The target is a DUF86 domain-containing protein, or possibly one domain of it. Its binding site is a broad, mostly helical surface where aliphatic and aromatic side chains lie among polar and charged ones.

Target sequence: MTRDPVACLGDMLDYARDVQTFVAGMDFESFAKDRKTQYAVLRALEVIGEAAKRVPLETQERFPSTPWRQIIGMRNVIAHDYLGIRL

Starting binder, a 74-residue minibinder with three helices: ERERDIKEAEKKLKEFNFEEFFEKFGEIFESEEEDEEEGEIAAAIPLYEGIEFLSALEEILRQFIEILKEEEEQ

Modelled complex:
């Protein structure tokens, strides 16, 4: 059983960090024209929400100021509404 | 330093309006916009706002990991 909270949090951190690298120096106008970077941000939000689901509840309760339910909910909204449900 | 950084990041996370974020995604997908360029710009708004959220989340997660690792070493 590999429910290591450090590993789950590390996955989330890695994706959040990647996004910062991808968007470094971009303003909104540049971002709005860069579909590749938009997809990378969208994917990161989705994956972070998935990883947050795997964070043990005990660990989430250690950090109650973090909006865990909403972070997890981002994945559901993104997968359902953005990635191809509305053709 | 560390504790101040955590409080700043927590403030940004709490101030992030998830309801508005989710609503903007819903509005984009309920719209029958036939101009793909306009739809792409509208979709970019919530994603761009998400970058600020991810920046705050990055800092918080880094601190959480450090706290948990320090506890394992004790």
């Amino acid at each position: 059983m590999t429910r290591d909270p450090v590993a789950c949090l590390g996955d989330m951190l890695d994706y959040a960090r990647d996004v910062q690298t991808f968007v470094a120096g971009m303003d909104f106008e540049s971002f709005a024209k860069d579909r590749k970077t938009q997809y990378a941000v969208l994917r990161a939000l989705e994956v972070i929400g998935e990883a947050a689901k795997r964070v043990p509840l005990e660990t989430q309760e250690r950090f109650p100021s973090t909006p865990w339910r909403q972070i997890i909910g981002m994945r559901n909204v993104i997968a359902h509404d953005y990635l191809g449900i509305r053709l | 330093e560390r504790e101040r950084d955590i409080k700043e990041a927590e403030k940004k996370l709490k101030e992030f309006n998830f309801e508005e974020f989710f609503e903007k995604f819903g509005e984009i997908f309920e719209s029958e916009e036939e101009d793909e360029e306009e739809g792409e710009i509208a979709a970019a708004i919530p994603l761009y706002e998400g970058i600020e959220f991810l920046s705050a989340l990055e800092e918080i997660l880094r601190q959480f990991i450090e706290i948990l690792k320090e506890e394992e070493e004790q």

All structures and changes in binding described here are computed, not measured. Each trial alters the working design, the best binder so far, and every replacement is in the binder.

## Trial 1: positions 1 and 59

Is the variant with p.Glu1Ser and p.Glu59Lys going to bind the target worse?

Prediction: No, better. Neither position 1, at the chain's start, nor position 59, in helix 3, touches the target steadily before or after. The binder becomes less negative, but the contacts do not explain the gain. Both replacements enter the working design.

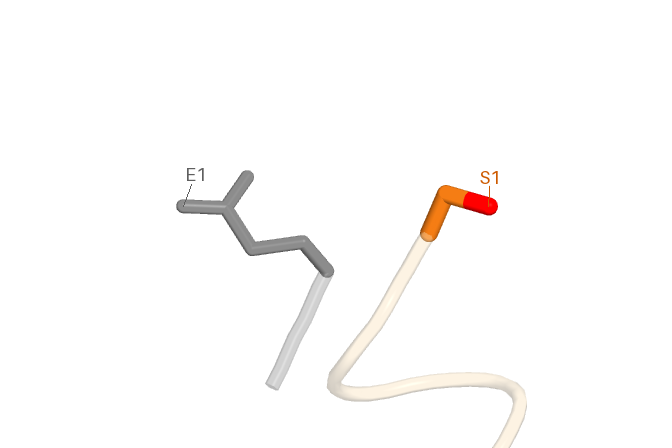
The site of p.Glu1Ser has no target residue near enough to draw; close-ups show old side chains in gray, new ones in orange and target residues in blue. Only one of the repeated predictions is pictured each time, with dashes for its possible hydrogen bonds; the text counts only contacts that most of the models share.

## Trial 2: positions 41 and 54

With p.Ile41Glu and p.Leu54Ile in helix 3, is binding tightened or loosened?

Prediction: Seemingly neither. Ile41 rests against target Phe28, which glutamate only grazes. Ile54 keeps leucine's contacts with target Val19 and Leu45 and adds Ala16, suggesting that this hydrophobic patch accepts either shape. Neither replacement is kept.

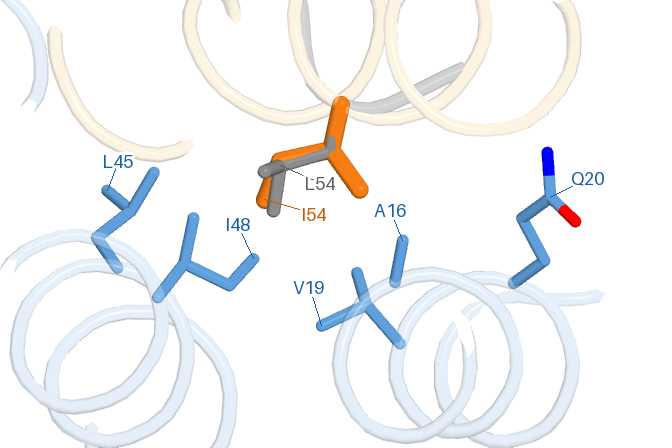
p.Leu54Ile is shown with target Ala16, Val19, Gln20, Leu45 and Ile48.

## Trial 3: positions 48 and 51

How would you describe the impact of p.Tyr48Ala and p.Ile51Val, both in helix 3?

Prediction: Negligible, most likely. Alanine gives up tyrosine's packing against target Asp27, Phe28 and Phe31. Valine only brushes target Val23, whereas isoleucine contacts Val23, Phe31 and Val41 and makes a backbone hydrogen bond to Gln20. New contacts from helix 2 to target Ile71, Ile78 and Tyr82 may compensate. The working design stays unchanged.

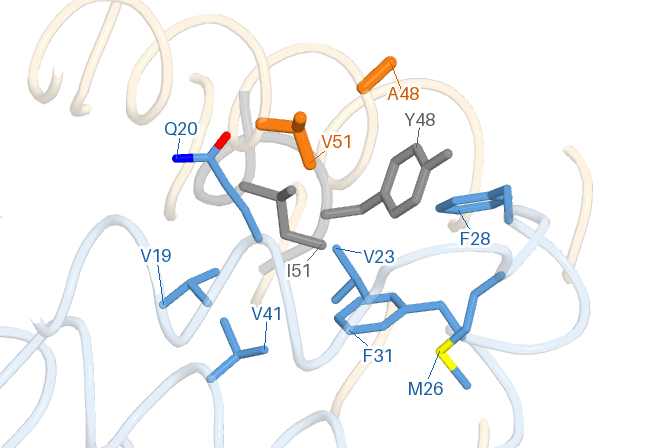
p.Tyr48Ala and p.Ile51Val appear with target Gln20, Val23, Phe28, Phe31 and Val41.

## Trial 4: positions 51 and 64

Will a variant carrying p.Ile51Val and p.Phe64Gln in helix 3 bind worse?

Prediction: No, better. Val51 now sits against target Val19, Val23 and Val41, without isoleucine's Phe31 contact or backbone bond to Gln20. Phe64 lies against target Phe63, Thr66 and Trp68; glutamine retains Phe63 and hydrogen-bonds to Thr66. An amide plausibly suits this partly polar spot, though the two effects cannot be separated. Both replacements are carried forward.

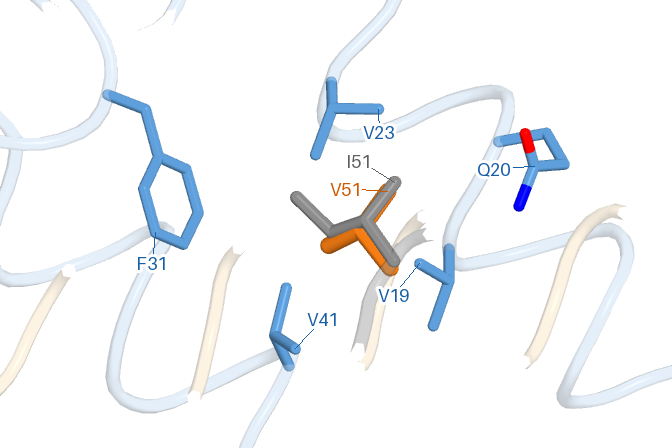
p.Ile51Val is shown among target Val19, Gln20, Val23, Phe31 and Val41.

## Trial 5: positions 58 and 62

Do p.Glu58Met and p.Arg62Phe, in helix 3, tighten or loosen binding?

Prediction: Neither, it seems. Methionine loses glutamate's salt bridge with target Arg17, but keeps its packing and reaches target Gln20. Phenylalanine barely meets the target, yet removes the positive charge that Arg62 holds near target Arg17. A lost attraction and a relieved repulsion may cancel. The pair is set aside.

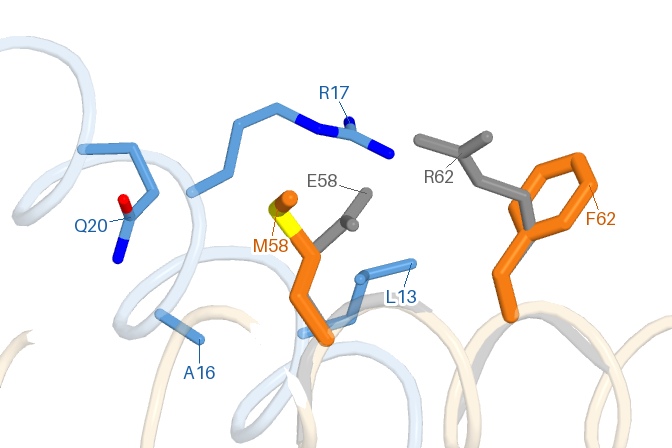
p.Glu58Met and p.Arg62Phe face target Leu13, Ala16, Arg17 and Gln20.

## Trial 6: position 48

What impact does p.Tyr48Ile, in helix 3, have on binding?

Prediction: Probably a negligible one. Isoleucine preserves tyrosine's contacts with target Phe28 and Phe31 and drops the one with Asp27. The aromatic ring and its hydroxyl appear dispensable here. The working design retains Tyr48.

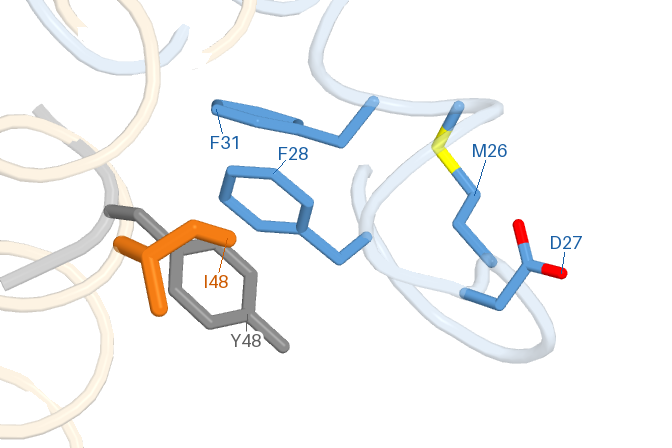
p.Tyr48Ile is drawn with target Met26, Asp27, Phe28 and Phe31.

## Trial 7: positions 18 and 64

Is the variant with p.Phe18His and p.Gln64Ile going to bind worse?

Prediction: Yes, worse. In helix 2, the more polar histidine keeps phenylalanine's contacts with target Gln70 and Met74 but loses Pro67. In helix 3, isoleucine still touches target Phe63 but cannot make glutamine's hydrogen bond to Thr66. Either loss could matter, and neither replacement is kept.

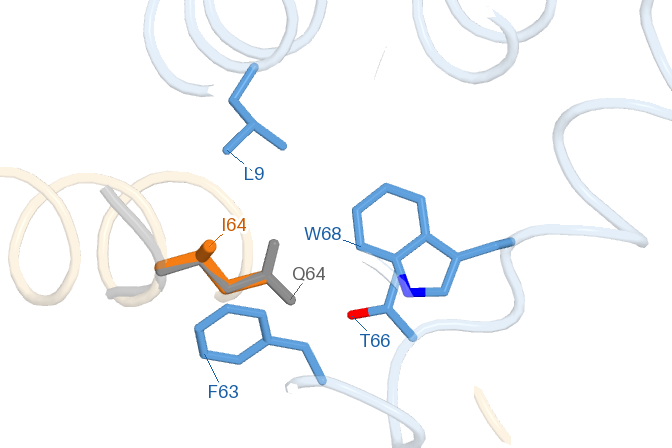
p.Gln64Ile sits near target Leu9, Phe63, Thr66 and Trp68.

## Trial 8: position 48

With p.Tyr48Gly in helix 3, is binding tightened or loosened?

Prediction: Tightened, by the look of it. Glycine abandons tyrosine's contacts with target Asp27, Phe28 and Phe31, and the binder shifts on the target. Binder Glu10 gains target Ser65, Phe18 gains target Ile71, and Phe21 trades target Met74 for Leu45.

Removing the side chain may let the helices settle better. Shrinking alone is an incomplete explanation, since isoleucine brings no predicted gain, nor does alanine when paired with p.Ile51Val. Gly48 joins the working design.

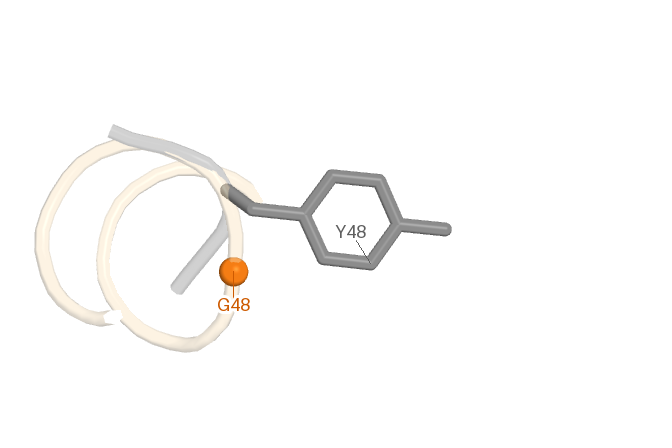
p.Tyr48Gly is shown with the old binder laid onto the new pose and no target residue close enough to draw.

## Trial 9: positions 26 and 44

How would you describe the impact of p.Gly26Phe and p.Ala44Val?

Prediction: Negative, most likely. Gly26, in helix 2, makes a backbone hydrogen bond to target Tyr82. Phenylalanine packs there instead, and binder Phe22 also loses its backbone bond to Tyr82. In helix 3, valine touches target Phe28 just as alanine does. The added bulk may unsettle a close fit, and the pair is dropped.

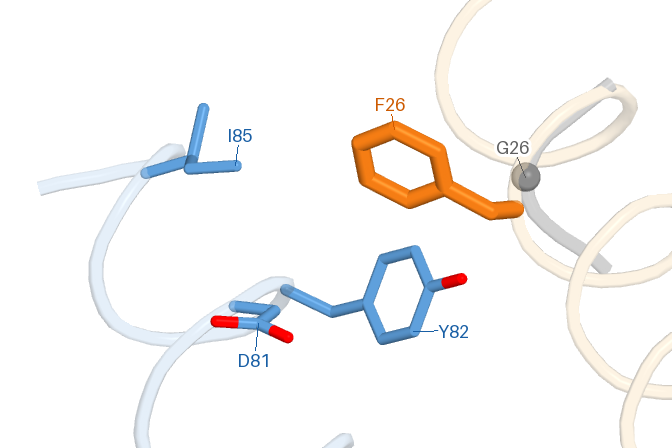
p.Gly26Phe is shown beside target Asp81, Tyr82 and Ile85.

## Trial 10: positions 26 and 43

Will p.Gly26Phe together with p.Ala43Val make the binder hold the target less well?

Prediction: Yes, less well. Phe26 spreads over target Leu42, Val77, Ile78, Asp81 and Tyr82, but the backbone bonds from binder positions 22 and 26 to Tyr82 disappear. Val43, in helix 3, only skims target Phe28, which alanine packs against. The ring's new contacts apparently fail to repay these losses. Neither replacement is kept.

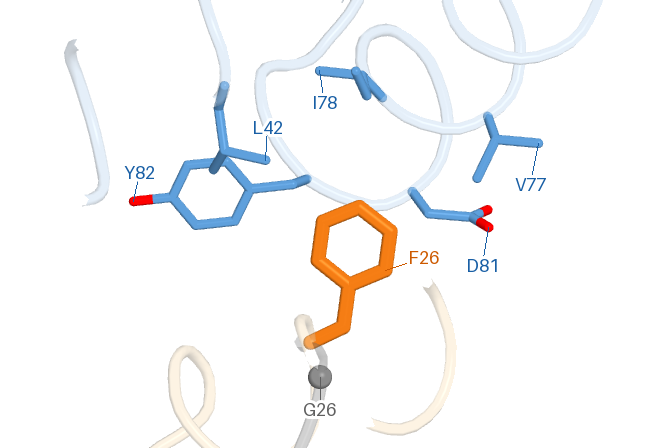
p.Gly26Phe lies among target Leu42, Val77, Ile78, Asp81 and Tyr82.

## Trial 11: positions 18 and 47

Do p.Phe18Ser and p.Leu47Ala tighten or loosen binding?

Prediction: They loosen it greatly, by the look of it. Phe18 in helix 2 covers target Pro67, Gln70, Ile71 and Met74, while Leu47 in helix 3 covers target Val23, Phe28 and Phe31. Serine and alanine hardly reach these patches, and the binder moves. Stripping both hydrophobic anchors is the likely cause, with their shares unknown. The working design stands.

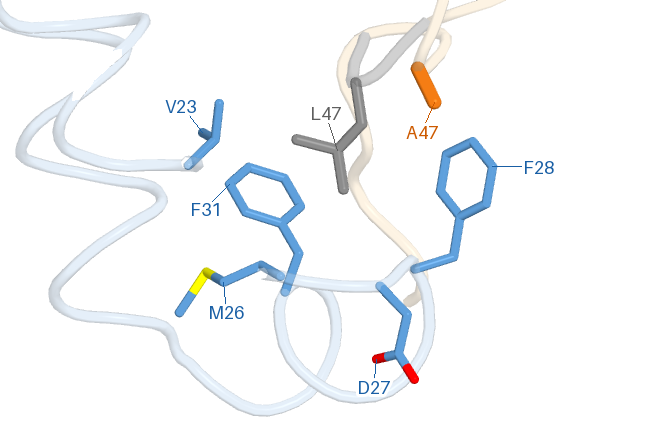
p.Leu47Ala is drawn with target Val23, Met26, Asp27, Phe28 and Phe31.

## Trial 12: positions 6 and 45

What is the impact of p.Ile6Leu in helix 1 with p.Ile45Glu in helix 3?

Prediction: Probably negative. Neither position has a steady target contact before or after, so direct contacts offer no explanation. The effect may be indirect, as binder Phe18, Phe21 and Phe25 lose target Met74, Leu45 and Gln38, respectively. Both isoleucines stay.

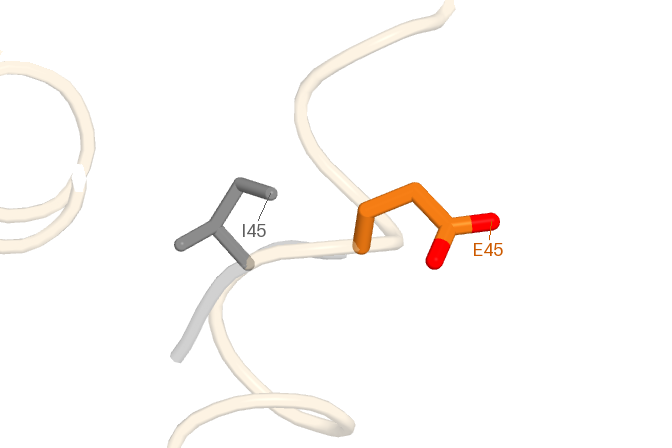
The site of p.Ile45Glu has no target residue within drawing range.

## Trial 13: positions 26 and 54

Is a variant with p.Gly26Phe and p.Leu54Ala going to bind worse?

Prediction: Yes, worse. Phe26 lacks glycine's backbone bond to target Tyr82 and merely brushes Asp81. Leu54 spans target Ala16, Val19 and Leu45, whereas alanine reaches only Val19, probably leaving that patch underfilled. A new salt bridge from binder Glu40 to target Arg35 does not rescue the pair, which is discarded.

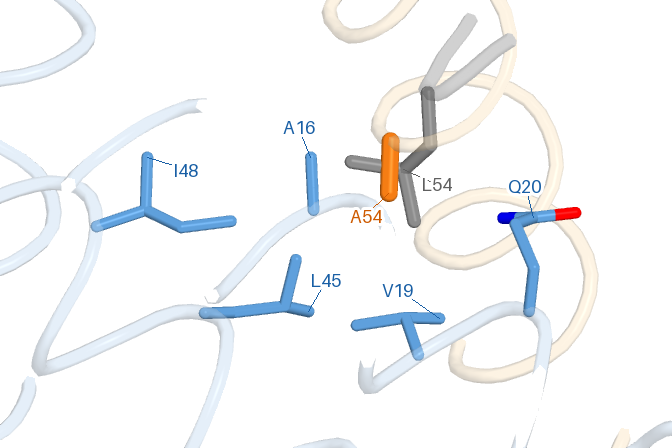
p.Leu54Ala faces target Ala16, Val19, Gln20, Leu45 and Ile48.

## Trial 14: position 26

With p.Gly26Phe alone, is binding tightened or loosened?

Prediction: Loosened, it appears. This time the backbone bond to target Tyr82 survives, and the ring contacts target Val77, Asp81 and Tyr82. However, binder Phe22 loses target Val77, Phe25 loses target Gln38, and Phe29 loses its backbone bond to target Arg35.

Every variant with Phe26 is predicted to bind worse, whether or not its own hydrogen bond persists. The likelier common cause is a ring that disturbs the seating of helix 2. Gly26 stays.

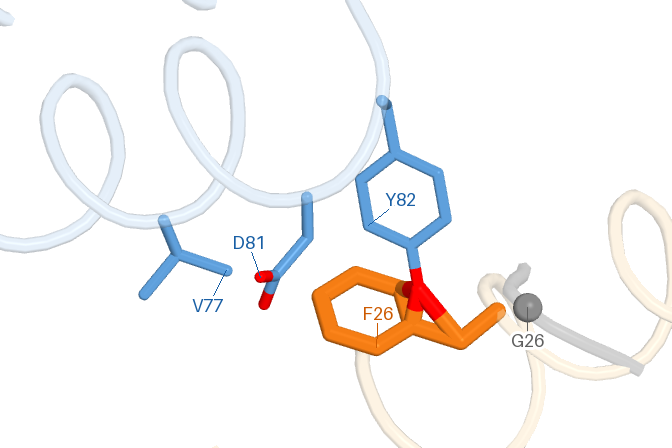
p.Gly26Phe is shown against target Val77, Asp81 and Tyr82.

## Trial 15: positions 2 and 60

How would you describe the impact of p.Arg2Ala and p.Ile60Leu?

Prediction: Negative, most likely. Position 2, in helix 1, has no steady target contact either way. In helix 3, Ile60 grazes target Thr66, while leucine packs against target Ser65. These local changes explain little, though helix 2 loses contacts with target Leu45, Met74 and Tyr82. The working design is unchanged.

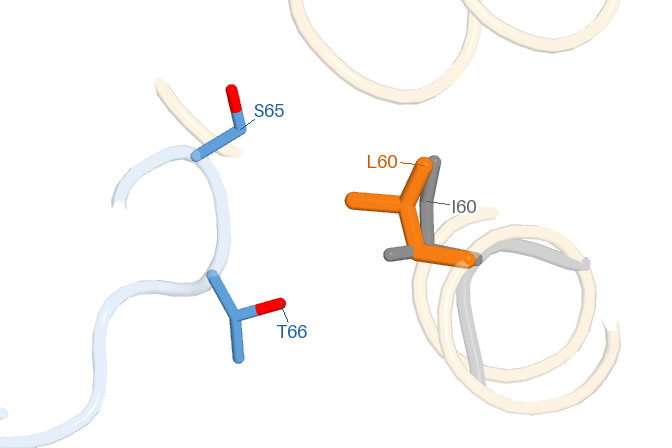
p.Ile60Leu appears beside target Ser65 and Thr66.

## Trial 16: positions 22 and 60

Will the variant with p.Phe22Tyr and p.Ile60Val bind worse?

Prediction: Yes, worse. Phe22, in helix 2, packs against target Met74, Val77, Ile78 and Tyr82. Tyrosine adds hydrogen bonds to the target backbone at Gln70 and Met74, but gives up packing on Ile78 and Tyr82. Val60, like isoleucine, barely meets target Thr66. The hydroxyl may draw the ring out of its hydrophobic seat, though it is not tested alone. Neither replacement is kept.

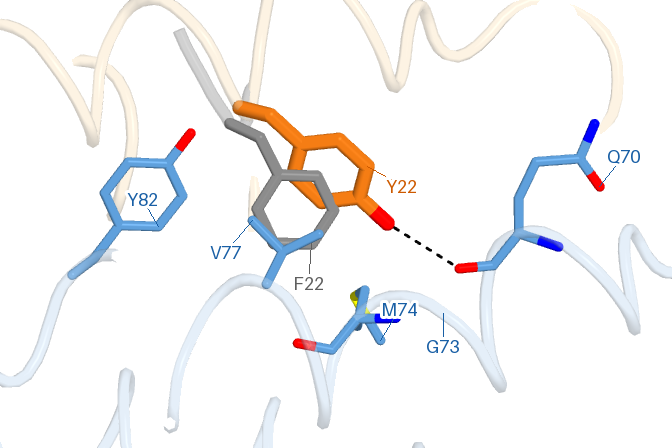
p.Phe22Tyr is shown with target Gln70, Gly73, Met74, Val77 and Tyr82, the old binder laid onto the new pose.

## Trial 17: positions 13 and 55

Do p.Leu13Asn and p.Ser55Val tighten or loosen binding?

Prediction: They seem to loosen it greatly. Binder Leu13, in helix 1, rests on target Pro67, a contact the polar asparagine loses. In helix 3, valine presses on target Gln20, which serine barely reaches. The binder shifts, and its Phe18 leaves target Gln70, Ile71 and Met74. Either lost support or added bulk could cause this movement. The pair is dropped.

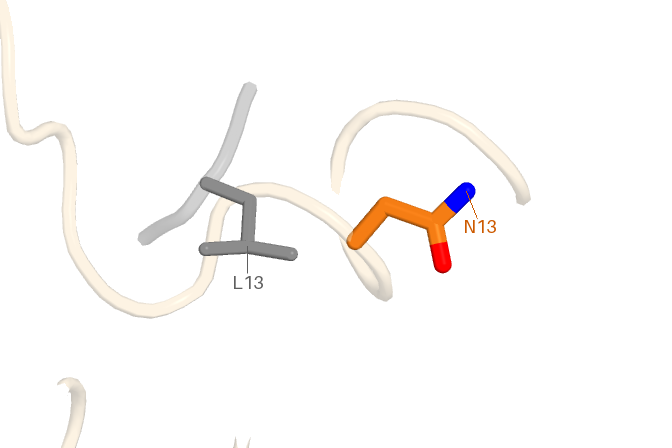
p.Leu13Asn is shown with the old binder laid onto the new pose and no target residue near enough to draw.

## Trial 18: position 18

What impact does p.Phe18Tyr, in helix 2, have on binding?

Prediction: Strongly negative, most likely. Tyrosine keeps target Pro67 and Gln70 but loses Ile71 and Met74, and binder Phe21 and Phe25 shed contacts too. Only a hydroxyl is added, so this patch appears to need a wholly nonpolar ring, a reading consistent with the histidine and serine variants. Phe18 stays.

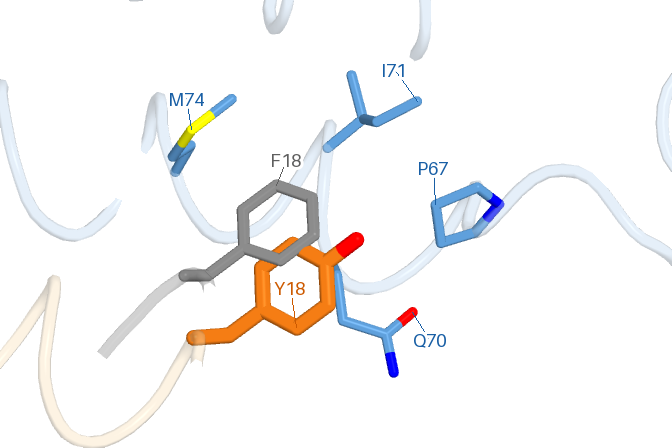
p.Phe18Tyr is drawn with target Pro67, Gln70, Ile71 and Met74.

## What the target wants

The best design comes from trial 8 and carries p.Glu1Ser, p.Tyr48Gly, p.Ile51Val, p.Glu59Lys and p.Phe64Gln. It is predicted to bind far better than the starting binder, with a confidently modelled interface.

Final sequence: SRERDIKEAEKKLKEFNFEEFFEKFGEIFESEEEDEEEGEIAAAIPLGEGVEFLSALEKILRQQIEILKEEEEQ

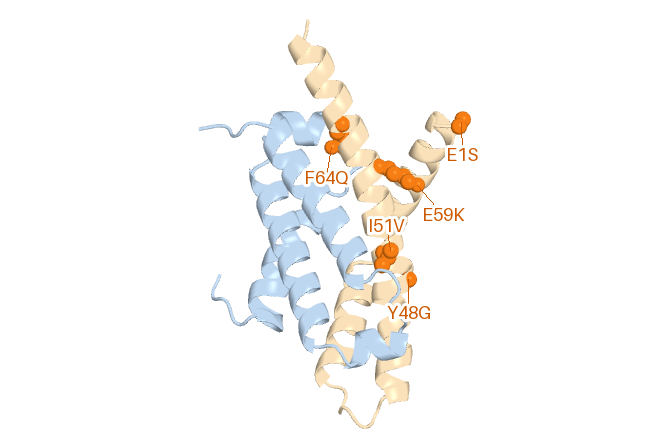
The final complex shows the target in pale blue, the binder in pale orange and the side chains that differ from the start as orange spheres.

The predictions favor nonpolar rings along binder helix 2. The clearest case is Phe18, over target Pro67, Ile71 and Met74. Phe22 covers target Met74, Val77, Ile78 and Tyr82, while Phe21, Phe25 and Phe29, never replaced, extend the packing to target Phe31, Leu42 and Leu45. Glycine suits position 26, where the binder backbone meets target Tyr82.

Elsewhere they favor substantial aliphatic side chains, on evidence from paired replacements: binder Leu13 on target Pro67, Leu47 on target Phe28 and Phe31, and leucine or isoleucine at 54 on target Val19 and Leu45. Glycine does best at binder position 48. Gln64 offers a hydrogen bond to target Thr66, while Glu58's salt bridge to target Arg17 seems exchangeable when binder Arg62 goes too.

The predictions argue against polar groups at binder position 18, probably a hydroxyl at 22, a bulky ring at 26, and shrinking the hydrophobic anchors. They favor keeping helix 2 well seated over adding contacts that disturb it.